# A nanobody against an Hpt domain-containing protein

The nanobody covers a mostly helical surface of an Hpt domain-containing protein from Roseobacteraceae. Nonpolar and aromatic side chains lie there among acidic and basic ones. All structures and binding changes described here come from a computational model, not from measurement.

Target sequence: MCRQISRSPLQRLLVAIGGGRDDLDELRSEYLSMAPELVQRLIGAHARGDLETLRITAHELKYNARDFGAEDLADLCEALERRARQGADIDRGELDKIAAAEENARVLLARLDLSDV

Starting nanobody: DVQLVESGGGLVQPGGSLRLSCAASESIANILVLAWYRQGPGEQRELVAVIFSSRSTNYADSVKGRFTISRDNAKNMVYLLMSNLRPEDTAVYYCNRGADGPWGQGTQVTVSS

Modelled complex:
Amino acid sequence: MCRQISRSPLQRLLVAIGGGRDDLDELRSEYLSMAPELVQRLIGAHARGDLETLRITAHELKYNARDFGAEDLADLCEALERRARQGADIDRGELDKIAAAEENARVLLARLDLSDV
Amino acid sequence: DVQLVESGGGLVQPGGSLRLSCAASESIANILVLAWYRQGPGEQRELVAVIFSSRSTNYADSVKGRFTISRDNAKNMVYLLMSNLRPEDTAVYYCNRGADGPWGQGTQVTVSS
């Protein structure tokens, strides 16, 4: 089941960028645009059997998701990255879980009141 | 983890210029935040400049108008162009992706006449 966005990573990110909530909002907008594109890249790479692109893309989405507190998505991406690195056979269901977790995180992040961070 | 290696520091006179470079071990195209920090002797590390994947930038008040951060995604490089340097800019400069550690060795900038 989907989890809420963890606020501790967002607080650390806010500190790291100098404390500006307008800047954090800009980063949120960039994440919300980037994350679905990375999911589509995962799907395309899987369809092509391109394990290297799959691994690299999972790695990128994992770190961005963690920065924004989307821990369930980050965990799924970490597992995918690990399996791709090991040369494991990756079924489409694993990607479907990632796509669903990304959509859920996207909805929650878009609604999050940054004044509460 | 992305490895970020700083270079380009040195000794410079007040009013001088330096360009710092930060080489990344993997693609920076999808790294949302890259930043330069600095730490003077006996001081805490402080943010100097930040650049977002959109190319938006922000600067500490003490360096606005004098420093420019930029990123070159094709070369996996982040730069800090420092102009009109002052003795208080003396520090070890670090590049990071906007999260706590790991930190590299940094590059020393010394502004002295």

Numbering runs sequentially along each chain rather than following an antibody scheme. Every swap is in the nanobody, whose binding loops are CDR1, CDR2 and CDR3. Each mutant is built on and compared with the best design so far, initially the starting sequence.

## 1. Ile31Val, Ser56Thr, Gly98Leu

These swaps, one in each loop, leave predicted binding about the same. Leu98 packs against target Leu13, which glycine only grazed, Thr56 keeps serine's hydrogen bond to target Glu26, and Val31 brushes target Asn64. Binder Tyr37, however, loses its hydrogen bond to the target's Ala16 backbone, so gains and losses may cancel. Nothing is carried forward.

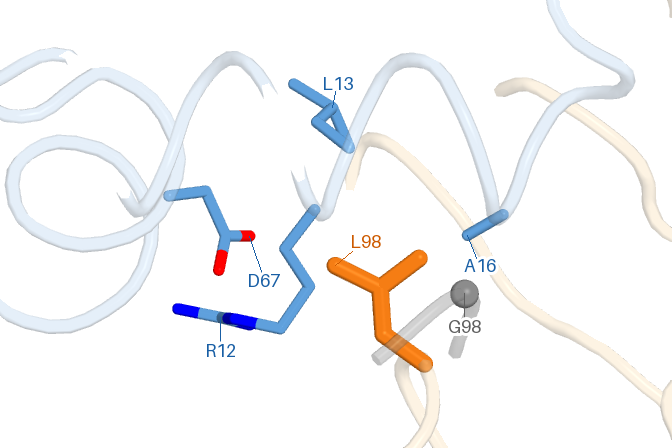
Gly98Leu near target Arg12, Leu13, Ala16 and Asp67, with the old side chain gray, the new one orange and target residues blue. These views use one predicted model apiece and draw its polar contacts as dashes; the description keeps to bonds found in a majority of the models.

## 2. Gly98Leu, Gly101Asp

The calculation is indifferent to this CDR3 pair, and it is not kept. Leu98 again rests on target Leu13, while position 101 makes no lasting contact as either glycine or aspartate. The extra nonpolar contact seems to be worth little here.

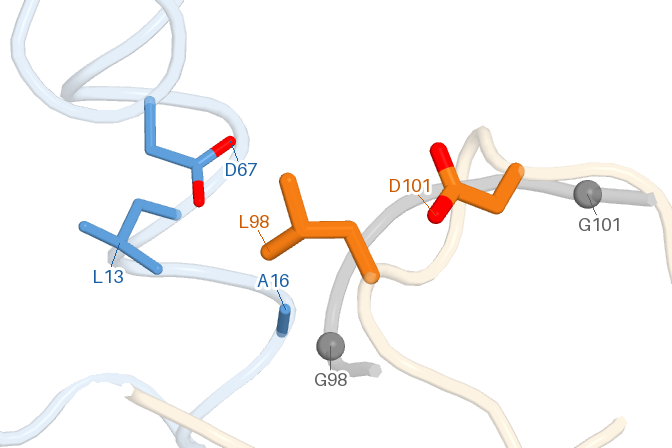
Gly98Leu and Gly101Asp, with target Leu13, Ala16 and Asp67.

## 3. Ser27Met, Val33Leu, Asn58Asp

Two CDR1 swaps and one in CDR2 are predicted to impair binding severely, and all are dropped. No reliable pose emerges, so only the old contacts offer clues. Ser27 barely reached the target, but Val33 sat against target Ile17 and Leu27, where leucine may be too long. Asn58 hydrogen-bonded to target Asp23, which an aspartate could repel.

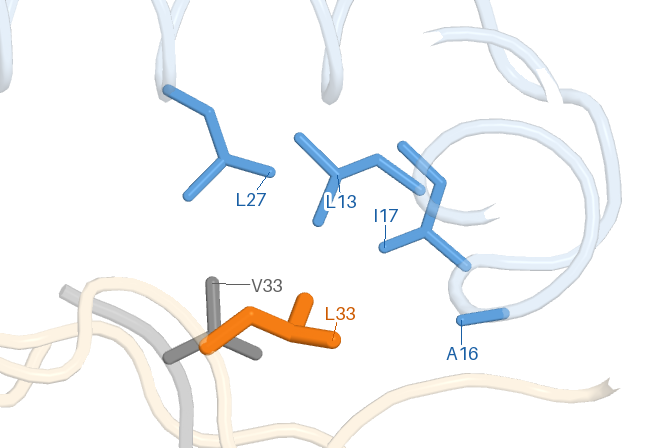
Val33Leu among target Leu13, Ala16, Ile17 and Leu27.

## 4. Ser56Thr, Gly98Leu

This CDR2 and CDR3 pair is expected to bind about as well as the start, which stays in place. Threonine's added methyl group brings packing against target Glu26 alongside the hydrogen bond, but Leu98 only skims the surface. Binder Asn58 trades its bond to target Asp23 for one to the target's Ile17 backbone.

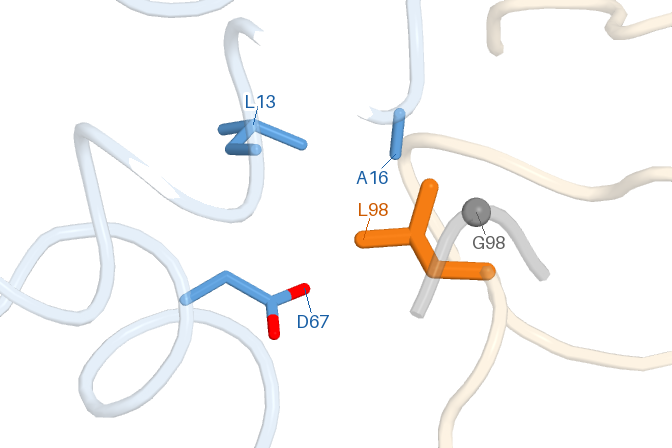
Gly98Leu beside target Leu13, Ala16 and Asp67.

## 5. Ile31Val, Ser54Gly, Ser56Thr

One CDR1 swap and two in CDR2 are predicted to improve binding, giving a new best design so far. Ser54 hydrogen-bonded to target Glu26 and Glu30, whereas Gly54 bonds to Glu30 through its backbone. Thr56 both bonds to and packs on target Glu26, and Val31 has no stable contact. Binder Phe52 gains target Ile17, although binder Arg97 loses its salt bridge to target Asp67.

The Val31 and Thr56 swaps also appeared in mutant 1, which hints that a flexible Gly54 helps the loop settle, but it is never tested alone.

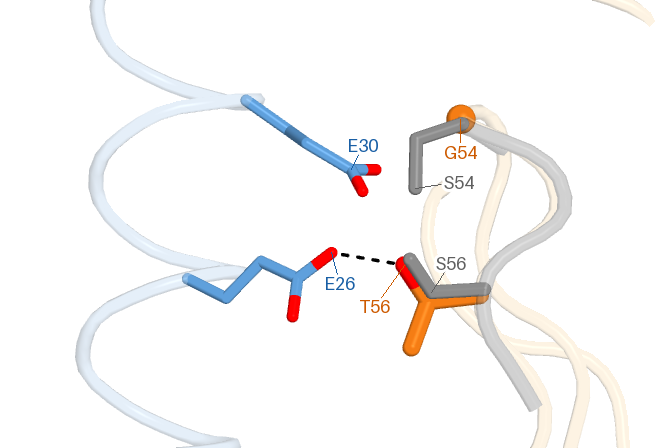
Ser54Gly and Ser56Thr facing target Glu26 and Glu30.

## 6. Ser53Gly, Gly98Leu, Ala99Pro

The calculation favors these CDR2 and CDR3 swaps, and all three are carried forward. Pro99 keeps alanine's packing on target Ala16 and adds target Arg12, and its ring may also stiffen the loop. Gly53 gives up serine's hydrogen bonds to target Glu30, while Leu98 makes only glancing contact. Elsewhere, binder Val2 and Val31 now lean on target Tyr63, and binder Val50 on target Ile17. Broader nonpolar packing could explain the gain, though no single swap can be credited.

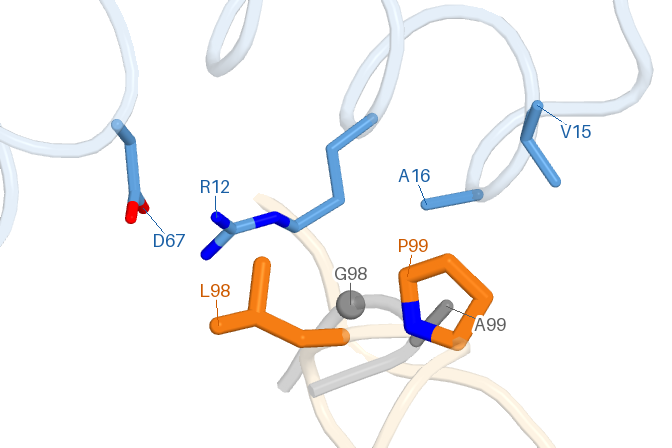
Ala99Pro and Gly98Leu, with target Arg12, Val15, Ala16 and Asp67.

## 7. Gly54Arg, Thr56Val

With these two CDR2 swaps, the mutant is expected to be a much weaker binder and is set aside. Arg54 forms a salt bridge with target Glu30, which glycine was only touching lightly. Val56 resembles threonine in shape but lacks the hydroxyl that bonded to target Glu26, and binder Val2 and Val31 leave target Tyr63. The new charge pair apparently cannot offset these losses, or the loop may need glycine's flexibility.

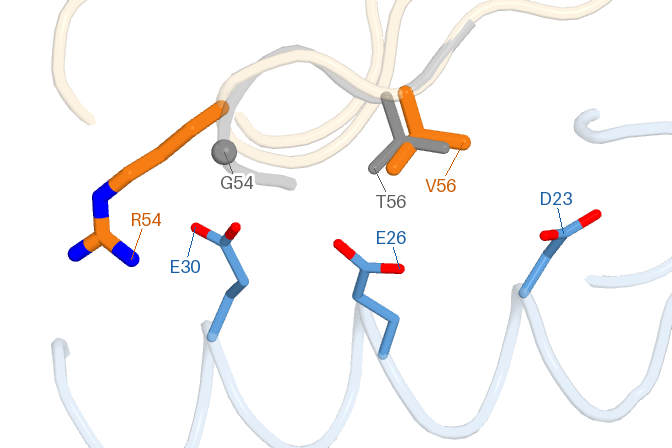
Gly54Arg and Thr56Val near target Asp23, Glu26 and Glu30.

## 8. Glu26Ser, Val31Ile, Leu32Phe

This CDR1 trio is strongly disfavored by the calculation and is not retained. Locally, little changes: Ser26 still hydrogen-bonds to target His59, Ile31 still meets target Tyr63, and Phe32 keeps leucine's partners, target Leu27, Tyr31, Met34 and Phe68, while adding Glu30. But binder Val33 slips from target Leu27 to Leu13, and binder Val50 loses target Ile17. The bulkier ring may displace its neighbors.

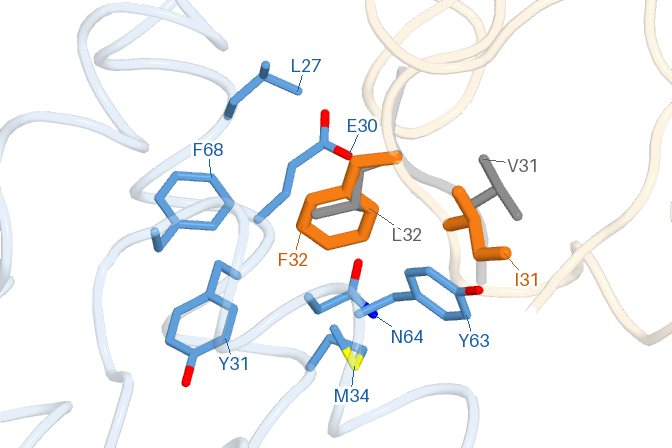
Leu32Phe and Val31Ile, with target Leu27, Tyr31, Met34, Tyr63 and Phe68.

## 9. Val31Glu, Leu32Ile, Leu98Tyr

Changing these CDR1 and CDR3 positions is predicted to impair binding greatly, so the best design so far stands. The model cannot place the mutant with confidence, leaving explanations tentative. Glutamate puts a charge where valine packed on target Tyr63, and isoleucine branches closer to the backbone than the leucine that fitted the nonpolar patch. Tyrosine adds bulk where Leu98 hardly made contact.

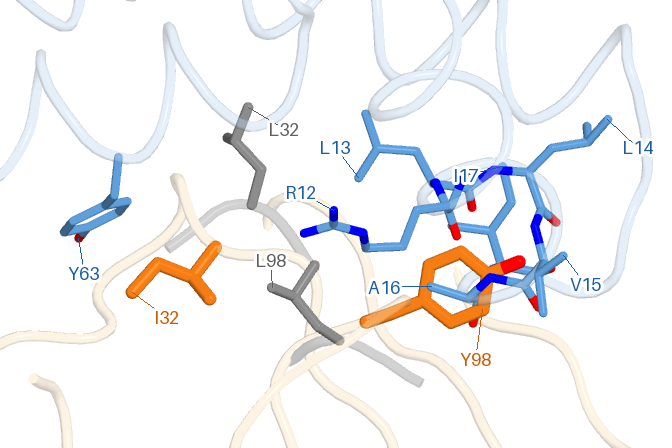
Leu32Ile and Leu98Tyr laid onto the earlier design's pose, with target residues including Arg12, Leu13, Ala16 and Tyr63.

## 10. Leu32Tyr, Val33Pro, Pro99Asp

A far weaker binder is expected from these CDR1 and CDR3 swaps, which are discarded. The pose moves, and of leucine's partners Tyr32 retains only target Met34. Pro33 meets target Leu13 instead of Ile17 and Leu27, while Asp99 loses proline's hold on target Arg12 and Ala16. Nonpolar packing is disrupted at all three sites, a likely cause of the drop.

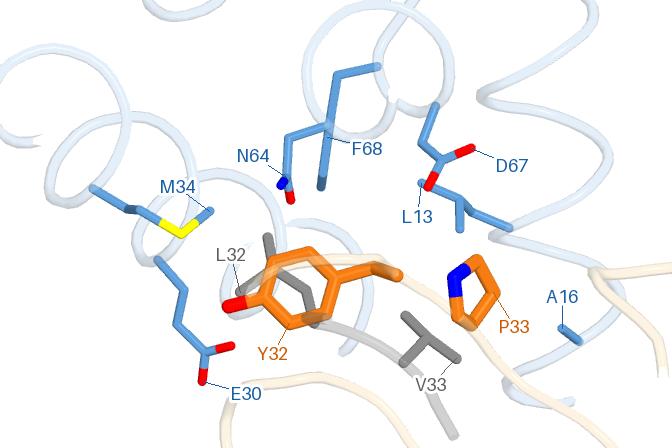
Leu32Tyr and Val33Pro, with target residues including Leu13, Met34 and Phe68.

## 11. Val33Tyr, Phe52Trp, Gly53Ser

The calculation heavily disfavors these enlargements in CDR1 and CDR2, and none is kept. Trp52 preserves phenylalanine's contacts with target Ile17, Asp23 and Leu27, and Ser53, like glycine, only grazes the surface. Tyr33 leaves target Ile17 and Leu27 for Leu13, and binder Val31 loses target Tyr63. There may be too little room for two large rings where valine and phenylalanine shared the same partners.

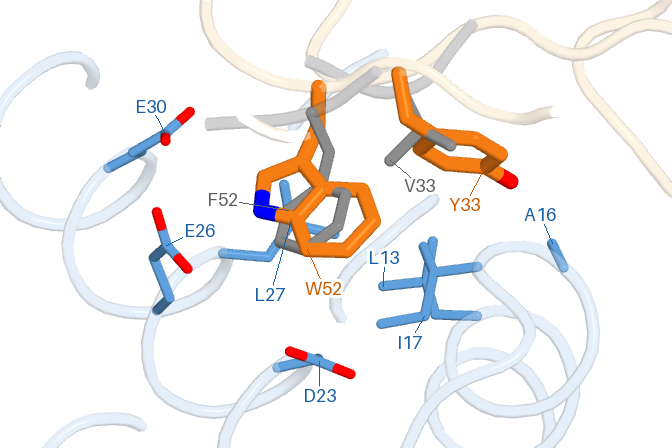
Phe52Trp and Val33Tyr around target Leu13, Ile17, Asp23 and Leu27.

## 12. Phe52Tyr, Arg97Ser, Asp100Ser

These CDR2 and CDR3 swaps are predicted to impair binding and go no further. Tyrosine's hydroxyl adds a hydrogen bond to target Asp23. The serines, however, remove the salt bridges from binder Arg97 to target Asp67, present again in the best design so far, and from binder Asp100 to target Arg12. Binder Val33 and Val50 also lose their packing, so lost charge pairs may be only part of the cost.

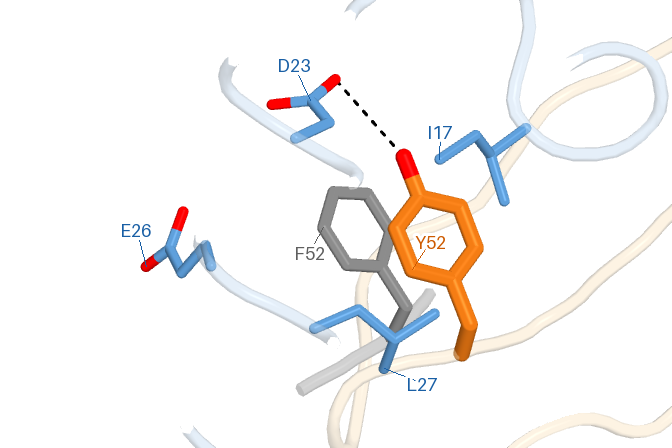
Phe52Tyr with target Ile17, Asp23, Glu26 and Leu27.

## 13. Ser27Val, Asn30Ser, Val31Leu

Predicted binding falls sharply with these CDR1 swaps, and they are left behind. Val27 stays peripheral, and Leu31 packs on target Tyr63 as valine did. Ser30 keeps the backbone hydrogen bond to target Asn64 but loses asparagine's bond to target Glu60 and its packing on target Met34. Serine may simply be too short, though binder Val33 also comes off target Leu27.

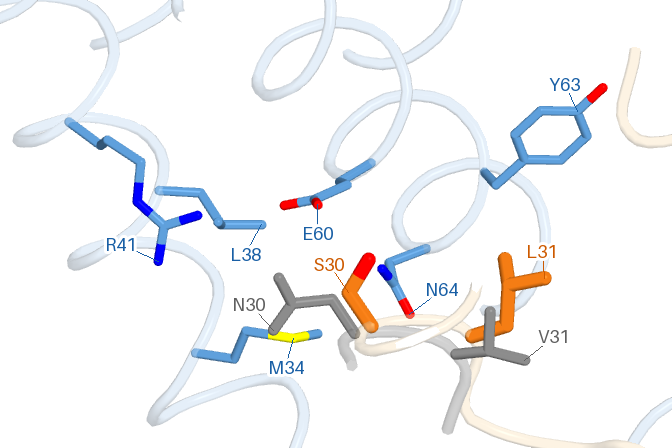
Asn30Ser and Val31Leu near target Met34, Glu60, Tyr63 and Asn64.

## 14. Asn30Leu, Leu32Asn, Val50Leu

Exchanging two CDR1 residues and enlarging one in CDR2 is strongly disfavored by the calculation, so nothing is adopted. The nanobody shifts on the target. Leu30 holds none of asparagine's contacts, and Asn32 abandons the nonpolar patch to brush target Asn64 and Asp67. Leu50 still packs on target Ile17. The pattern suggests that position 30 needs hydrogen-bonding ability and position 32 a hydrophobic side chain.

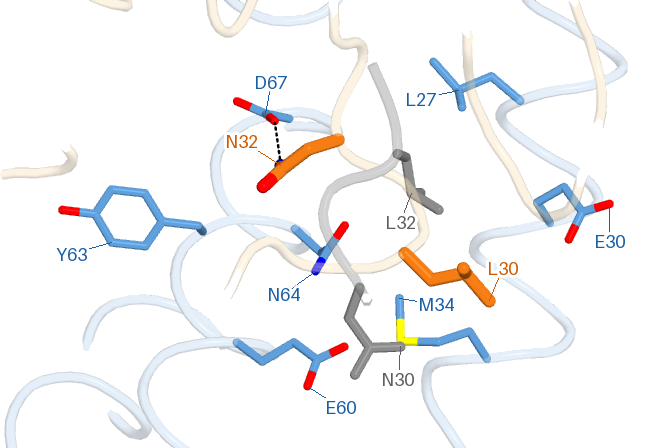
Leu32Asn and Asn30Leu, with target residues including Leu27, Met34, Glu60 and Asn64.

## 15. Asp100Leu, Gly101Asp

This CDR3 pair is expected to make a stronger binder and becomes the best design so far. Leu100 replaces aspartate's salt bridge to target Arg12 with packing, plausibly against the arginine's aliphatic stem. Asp101, like glycine, has no persistent contact. In CDR2, Phe52 gains packing on target Glu26 and Gly53 a backbone hydrogen bond to target Glu30. The contacts do not reveal which swap is responsible.

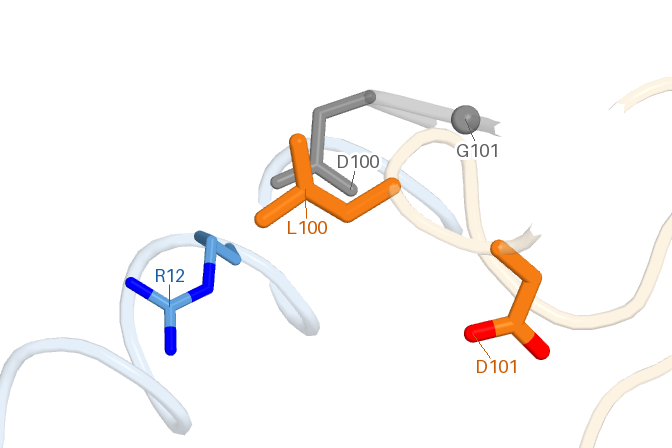
Asp100Leu and Gly101Asp, with target Arg12.

## 16. Thr56Ser, Leu100Asp

Reverting these CDR2 and CDR3 positions makes no clear difference to predicted binding, so Thr56 and Leu100 stay. Ser56 keeps the hydrogen bond to target Glu26 without threonine's packing, and Asp100 restores the salt bridge to target Arg12. That arginine appears to accept either partner, which cautions against crediting leucine alone for the previous gain.

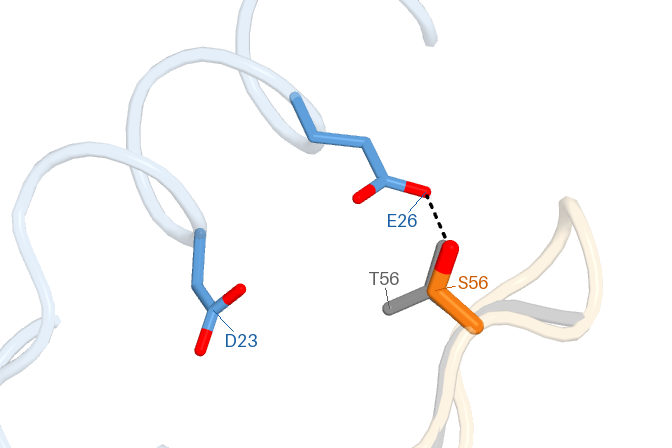
Thr56Ser beside target Asp23 and Glu26.

## The final design

Mutant 15 is the overall best, with a confidently modelled interface and much stronger predicted binding than the start. It carries Ile31Val, Ser53Gly, Ser54Gly, Ser56Thr, Gly98Leu, Ala99Pro, Asp100Leu and Gly101Asp.

Final nanobody: DVQLVESGGGLVQPGGSLRLSCAASESIANVLVLAWYRQGPGEQRELVAVIFGGRTTNYADSVKGRFTISRDNAKNMVYLLMSNLRPEDTAVYYCNRLPLDPWGQGTQVTVSS

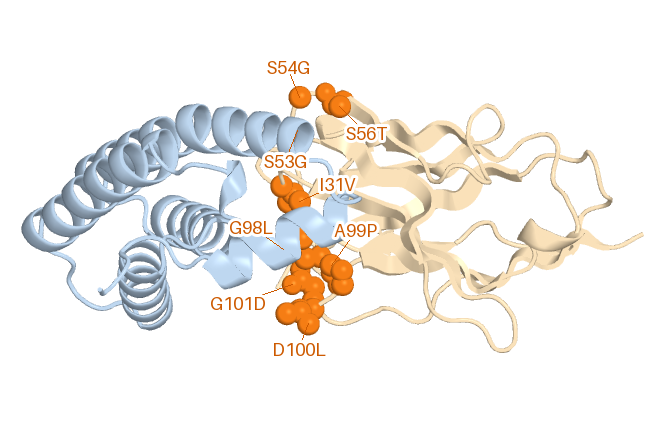
The final complex, with the target pale blue, the binder pale orange and side chains that differ from the start as orange spheres.

## What this target wants from a binder

The predictions favor a snug nonpolar center: binder Leu32 against target Tyr31, Met34 and Phe68, and binder Val33 and Phe52 over target Ile17 and Leu27. Binder Val31 adds packing on target Tyr63.

Around that center, they favor well-placed polar groups. Binder Asn30 bonds to target Glu60 and Asn64, binder Glu26 to target His59, and binder Arg97 pairs with target Asp67. In CDR2, the favored arrangement has glycines at 53 and 54 offering their backbone to target Glu30, a hydroxyl at 56 for target Glu26, and Asn58 for target Asp23. In CDR3, Pro99 covers target Ala16, while position 100 can meet target Arg12 with leucine or aspartate.

The calculation disfavors mutants that enlarge, reshape or add polarity to the central side chains, replace Asn30, or remove the hydroxyl at 56. A new salt bridge or hydrogen bond does not rescue a mutant that loses packing elsewhere. Because every mutant combines swaps, these preferences for individual positions remain inferences.